# A nanobody against Csm2

The target was the CRISPR type III A-associated protein Csm2 from a Candidatus Bathyarchaeota archaeon, possibly a single domain of it: MEDSRFRDLLELIVKGDLKTLEAILPRLKSEVSSDREKGYLKAIEGIILSLKKDSPNLYVKMVYTMDRASIEREIENIKRIFLERPRLLSDEFQEGFFTCIIDFMKVLSSSR

The starting nanobody was: EVQLVESGGGLVQAGGSLRLSCVASGINIRNSVIAWYRQPPGNERDWVATIALSSTAYADSVKGRFTVSRDNAKNTLYLQMNSLEPEDTATYYCWDEFFDIWGQGTLVTVSS

Here is the predicted structure of the unmutated complex.
Amino acid sequence: MEDSRFRDLLELIVKGDLKTLEAILPRLKSEVSSDREKGYLKAIEGIILSLKKDSPNLYVKMVYTMDRASIEREIENIKRIFLERPRLLSDEFQEGFFTCIIDFMKVLSSSR
Amino acid sequence: EVQLVESGGGLVQAGGSLRLSCVASGINIRNSVIAWYRQPPGNERDWVATIALSSTAYADSVKGRFTVSRDNAKNTLYLQMNSLEPEDTATYYCWDEFFDIWGQGTLVTVSS
């Protein structure tokens, strides 16, 4: 998934720029049509929702506190799980979903 | 359509054991971030444990007594509860962080 609009959303999330995110996200959601893109955007929505929750011990919040070495290990774990056993049903959706989680972690790692 | 269904609750004597199940549909448990929560009668939901992609975490009150595990073939998450105490009495829920989906819960009653 190399659409720069999706990468821009992740950078806005990491920066906490809600105004720009609110302007872009609804339009982009109406424009996507492939299962891969839908999976990617579902992960973005889940990341946003998780960051807004006041619950402790959320995975997304834990990832924010990981050091660079820990982030890289988690990316490799996700790749191993995804690449070794592609899902039979909705494989493109799951591929998009996990690509987004990996991209999110890469953006976080780069900002440190 | 993502759905989580808990089962396995019941009445158990203090010191006993019980295994709860959380059956998922519409997602693959292998690649999910799912947590167990519990709600004691008249109280708020408390976090119990999380099973993430590469790790698990437990609340201090249950460490050493509770264990989470996956059965990927059955698309099911388990919570093994040992050395149960009356304070463990609660309705137990599983929750998917990224989809923000809760199960309906299963009641555990620990008698003294």

The site was mostly helical, with a target loop running through K53–L58. The binder's CDR3 lay against target K42–V60 and F93–I101, CDR2 met target Y59, E74 and I78, and CDR1 met target Y59 and F98. Numbering is sequential along each chain and follows no antibody scheme.

All structures and binding effects here were computed, not measured, and may be mistaken. Each variant was built on and compared with the reference, the best design up to that point.

## CDR3 and the flanking loops

Relative to the reference, E97→S was predicted to bind far worse. In CDR3, E97 had hydrogen-bonded to target S50 and the backbone of Y59 and V60, while resting against S50, L58 and Y59. The variant had no reliable pose, and serine was presumably too short to span these partners.

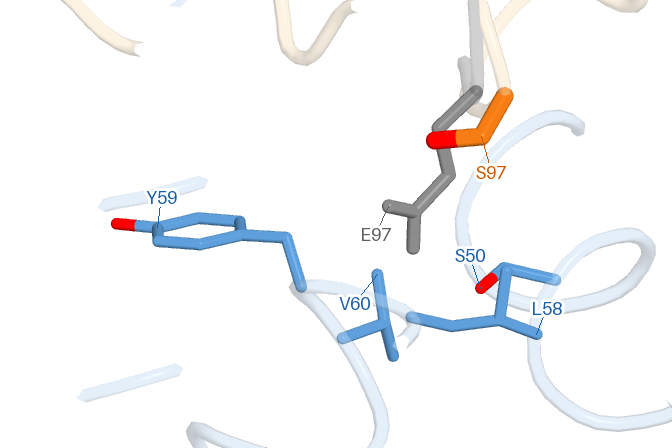
E97→S laid onto the earlier pose, with the old side chain gray, the new one orange, and target S50, L58, Y59 and V60 blue. The close-ups each come from a single predicted structure, whose polar contacts are dashed; only those that persist from model to model count as bonds in the text.

Predicted affinity after N28→W was essentially unchanged. This CDR1 position had made no stable contact, and tryptophan only grazed target Q94. Binder N31 gained a hydrogen bond to target Q94 and binder L53 met target F98, to no evident benefit.

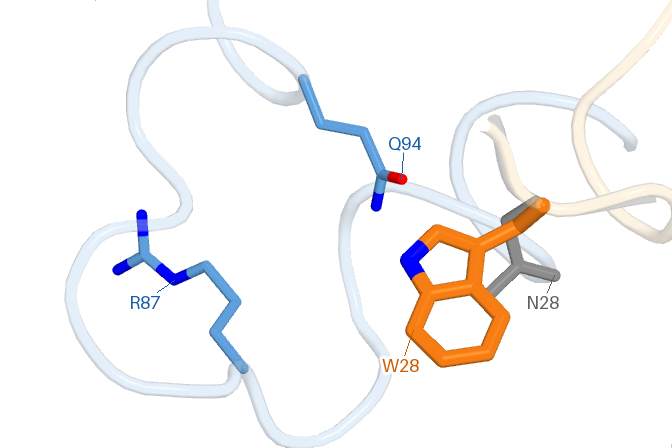
N28→W with target R87 and Q94.

The L53→V variant was expected to be about as able to bind as the reference. Both side chains lay against target I78, so a smaller hydrophobic group seemed sufficient at this CDR2 position.

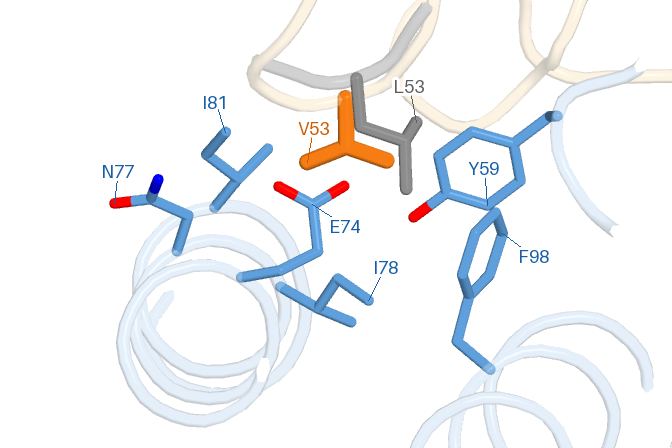
L53→V with target Y59, I78, I81 and F98.

I read E97→D as a large predicted loss for binding, and no dependable pose emerged. Aspartate kept the charge but was one methylene shorter, suggesting that the carboxylate had to reach all the way to target S50 and the Y59–V60 backbone.

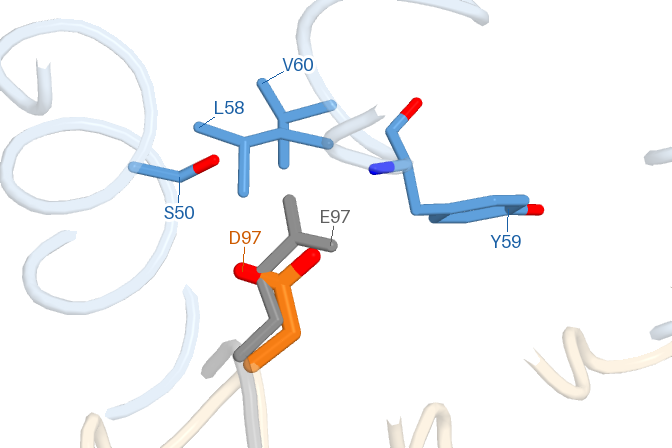
E97→D laid onto the earlier pose, with target S50, L58, Y59 and V60.

F99→P was classed as strongly affinity-reducing in the predictions. The CDR3 phenylalanine had lain against target K42, F93 and F97, whereas the variant could not be placed with confidence. Proline removed the aromatic ring and constrained the backbone, and either might have been responsible.

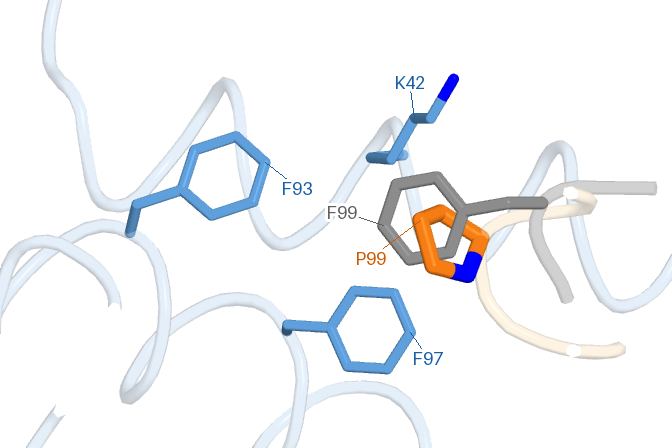
F99→P with target K42, F93 and F97.

S54→H rendered the binder neither more nor less potent, as modelled. This CDR2 position traded a hydrogen bond to target E74 for packing against N77 and I81, so that bond appeared replaceable.

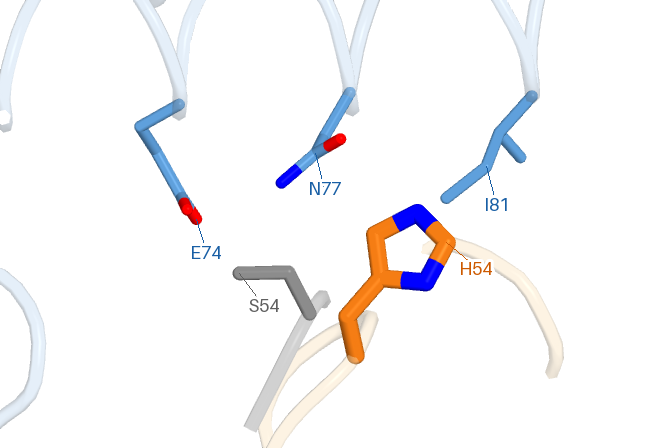
S54→H with target E74, N77 and I81.

Compared with the reference, F98→H was computed to bind much more weakly. Binder F98, in CDR3, had occupied a pocket formed by target G46, Y59, V60, F97 and I101. No convincing pose remained, plausibly because a smaller, polar ring suited these greasy walls poorly.

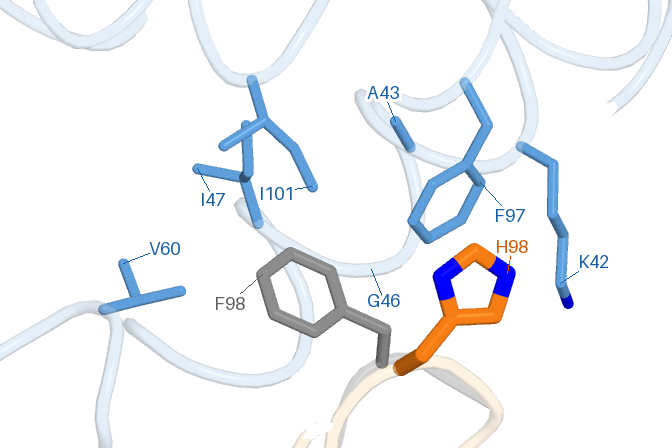
F98→H laid onto the earlier pose, with target G46, V60, F97 and I101.

After F98→L with D100→Y, computed affinity was greatly reduced. Binder F98 had filled the pocket and its CDR3 neighbour D100 had touched target L49, but the variant's placement was uncertain. Leucine may have underfilled the pocket, though the two effects could not be separated.

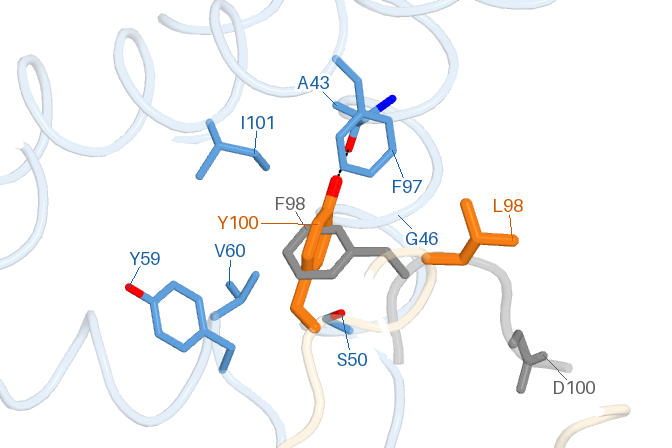
F98→L and D100→Y with target G46, Y59, V60, F97 and I101.

The E97→V variant was expected to be far less able to bind, and it too lacked a trustworthy pose. Valine's short, branched side chain could form none of glutamate's hydrogen bonds to target S50, Y59 and V60.

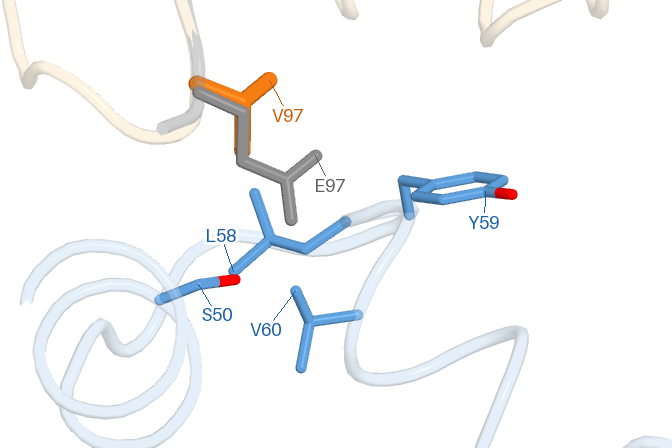
E97→V laid onto the earlier pose, with target S50, L58, Y59 and V60.

To my eye, R30→K with S54→T made little difference to predicted binding. In CDR1, R30 had had no consistent partner, and lysine put a positive charge near target R85. In CDR2, threonine kept the hydrogen bond to target E74 and added packing on E74 and N77. The effects may have cancelled, or both been small.

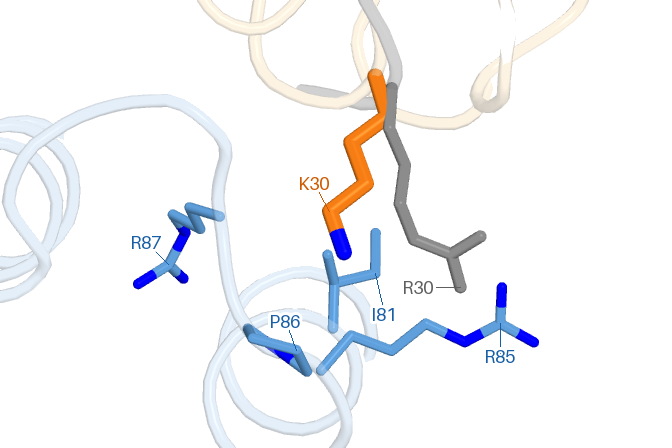
R30→K with target I81, R85, P86 and R87.

The computed verdict on E97→R was sharply lower affinity. The pose shifted, and glutamate's network gave way to a hydrogen bond to the backbone of target N57 and a main-chain bond with Y59. Binder W95 lost target K53, and binder D100 lost target L49. Arginine, a long hydrogen-bond donor, apparently could not stand in for an acceptor.

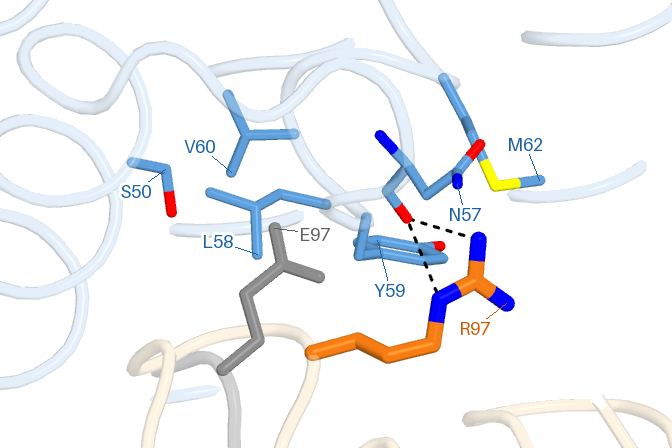
E97→R with target S50, N57, L58, Y59 and V60.

E97→L rendered the binder far less potent in the model, with no credible pose. Leucine offered comparable bulk but no polar tip. Taken together, the edits here implied a need for both glutamate's length and its carboxylate.

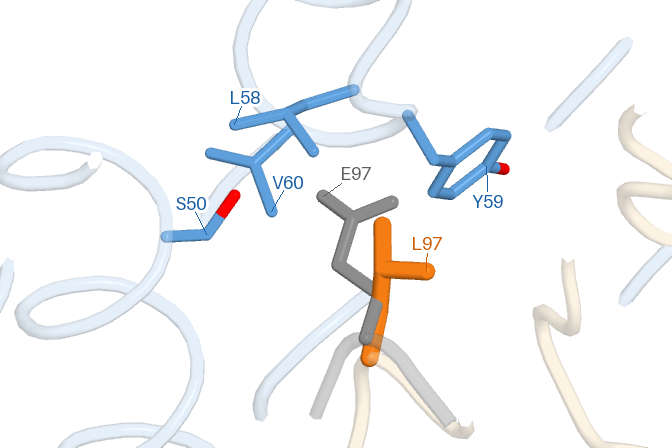
E97→L laid onto the earlier pose, with target S50, L58, Y59 and V60.

## The surface around target Y59, I81 and F98

Relative to the reference, S55→F was predicted to bind better, and it became the new reference. The CDR2 serine had only brushed target M62, whereas phenylalanine settled against Y59, M62, M66 and E74. Covering this largely hydrophobic patch likely explained the gain. Binder R30 also gained a hydrogen bond to the backbone of target I81, and binder N31 and L53 reached target F82.

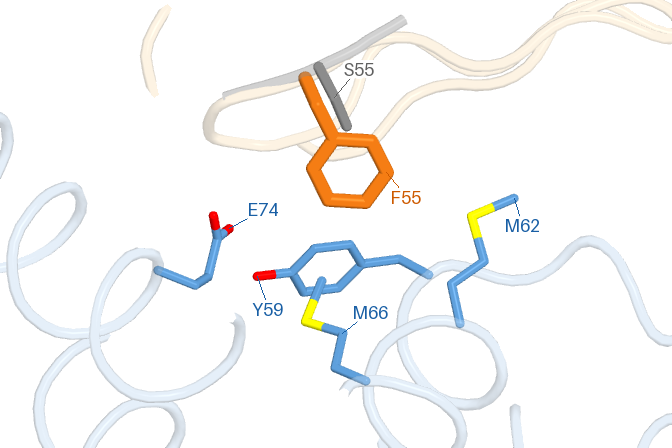
S55→F with target Y59, M62, M66 and E74.

Predicted affinity after R30→S with N31→M was improved, and both CDR1 edits were carried forward. R30 had bonded to the backbone of target I81 but pressed against the like-charged R85, while serine merely skimmed I81. N31 had touched target F82 and F98 and bonded to Q94; methionine kept only the F98 contact. Binder L53 also lost target F82. Contacts alone did not explain the gain. Relief of charge repulsion or a greasier side chain beside target F98 may have helped, but neither edit was tested alone.

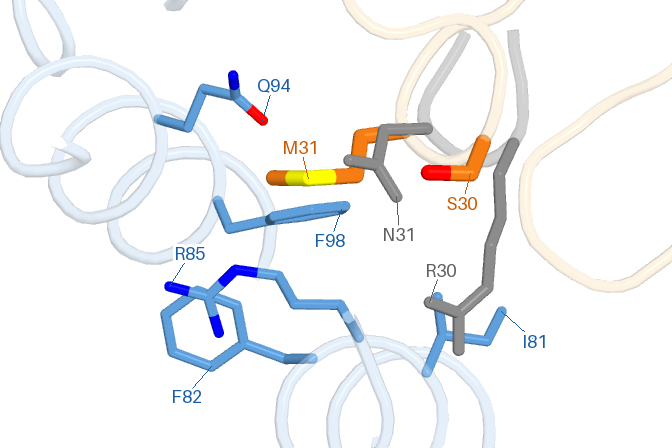
R30→S and N31→M with target I81, F82, R85, Q94 and F98.

The variant combining L53→T and F98→N was expected to be much less able to bind, and its pose was unresolved. Both edits put polar groups on hydrophobic surfaces, the first at target I78 and the second in the pocket beside target V60 and I101. The earlier histidine result made the pocket edit a likely contributor, without isolating it.

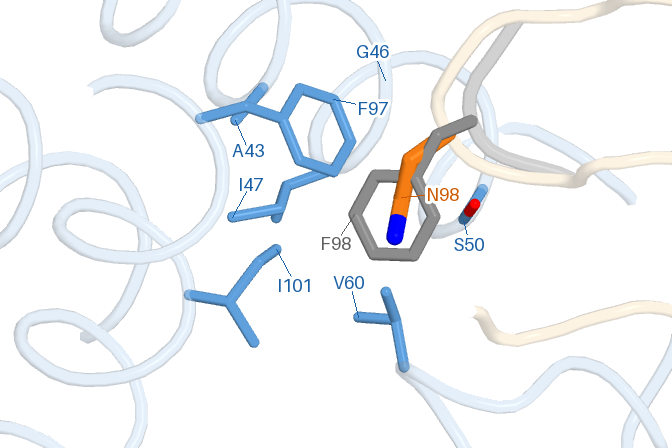
F98→N with target G46, I47, V60, F97 and I101.

I saw V33→F as a predicted gain for binding, and it joined the reference. Valine in CDR1 had reached only target Y59. Phenylalanine added target F97, F98 and I101, probably extending the hydrophobic core next to binder F98. Framework residues Y37 and W47 both gained contact with target S55, Y37 through a hydrogen bond. These gains apparently outweighed binder S54 losing target E74 and N77, and binder D100 losing a salt bridge it had acquired with target K53.

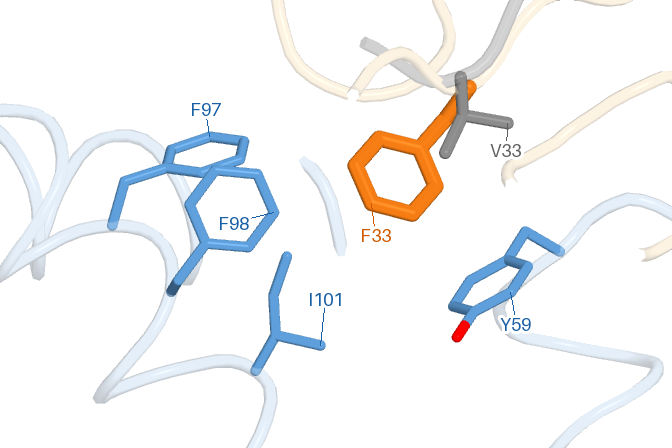
V33→F with target Y59, F97, F98 and I101.

## The helix carrying target F93, F97 and I101

T50→S with F99→V was classed as affinity-reducing in the predictions and was not kept. In CDR2, serine preserved threonine's hydrogen bond to the backbone of target N57. In CDR3, valine lost target F93 and F97 and hardly reached K42. The missing aromatic packing was the likelier cause, consistent with the proline result, although the edits came together.

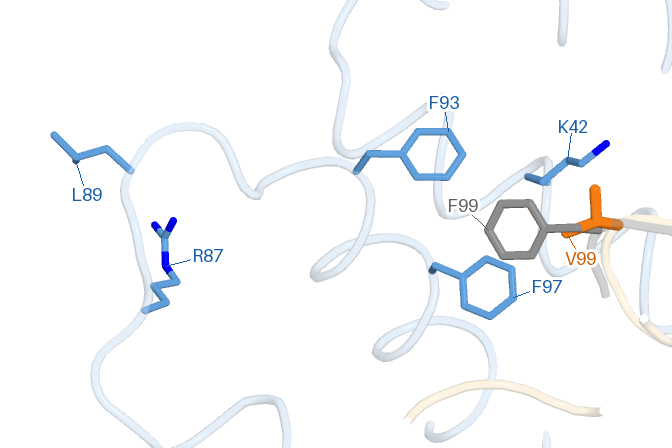
F99→V with target K42, F93 and F97.

F33→L with D100→Y rendered the binder far less potent by prediction. Leucine kept target Y59 but lost F97, F98 and I101, while tyrosine kept target L49 and added K53. The framework contacts with target S55 disappeared; binder S54 regained target E74 and N77, and binder N28 met target L88. Losing the ring at binder position 33 plausibly mattered, but D100→Y had now appeared in two poor variants and could have shared the blame.

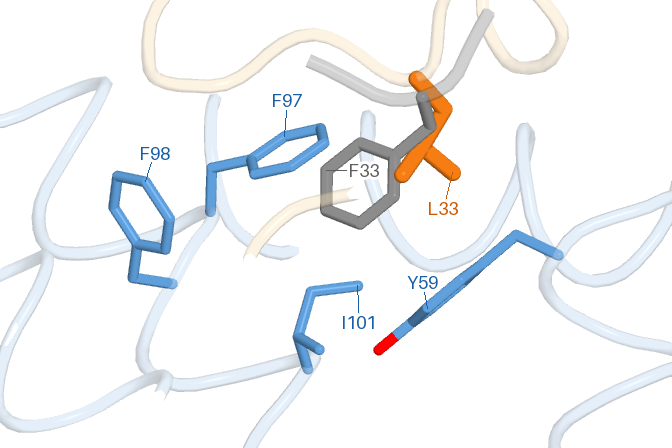
F33→L with target Y59, F97, F98 and I101.

Against the reference, F98→W was predicted to bind far worse. Tryptophan retained contact with target A43, G46, I47, F97 and I101 and hydrogen-bonded to the G46 backbone, but it lost Y59 and V60. Binder F99 also left target F93, while binder S54 recovered its bond to target E74. The pocket seemed selective for shape, accepting a larger ring no better than smaller or more polar groups.

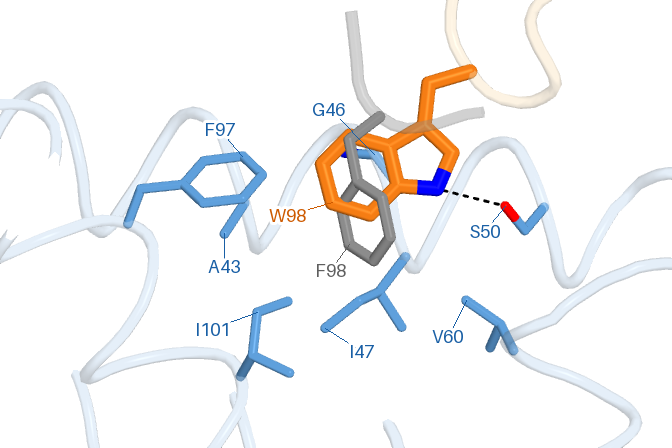
F98→W with target A43, G46, I47, V60, F97 and I101.

## What Csm2 wants from a binder

The best design carried R30→S, N31→M, V33→F and S55→F. It had a confidently modelled interface and was predicted to bind far better than the start.

Its sequence was: EVQLVESGGGLVQAGGSLRLSCVASGINISMSFIAWYRQPPGNERDWVATIALSFTAYADSVKGRFTVSRDNAKNTLYLQMNSLEPEDTATYYCWDEFFDIWGQGTLVTVSS

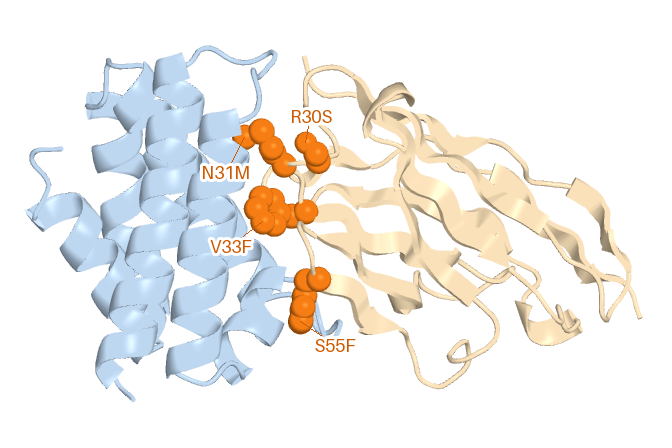
The final complex, with the target pale blue, the binder pale orange, and side chains that differ from the start as orange spheres.

The predictions favored keeping the CDR3 core intact. Binder position 97 needed glutamate to reach target S50 and the Y59–V60 backbone. Position 98 needed phenylalanine for the pocket between target G46, V60, F97 and I101, and position 99 did best with phenylalanine against target F93 and F97.

Around that core, they favored hydrophobic coverage: binder F33 against target Y59, F97, F98 and I101, and binder F55 against target Y59 and M62. Binder S30 and M31 were favored as a pair, with the methionine lying against target I81, F82, R85 and F98 in the final model. Binder positions 28, 53 and 54 tolerated modest exploration without a predicted gain.

The predictions argued against shortening, neutralizing or reversing the charge of binder E97, resizing binder F98 or making it polar, and removing the rings at binder positions 33 and 99. Tyrosine at binder position 100 and positive charge near target R85 also deserved caution, though neither was tested in isolation.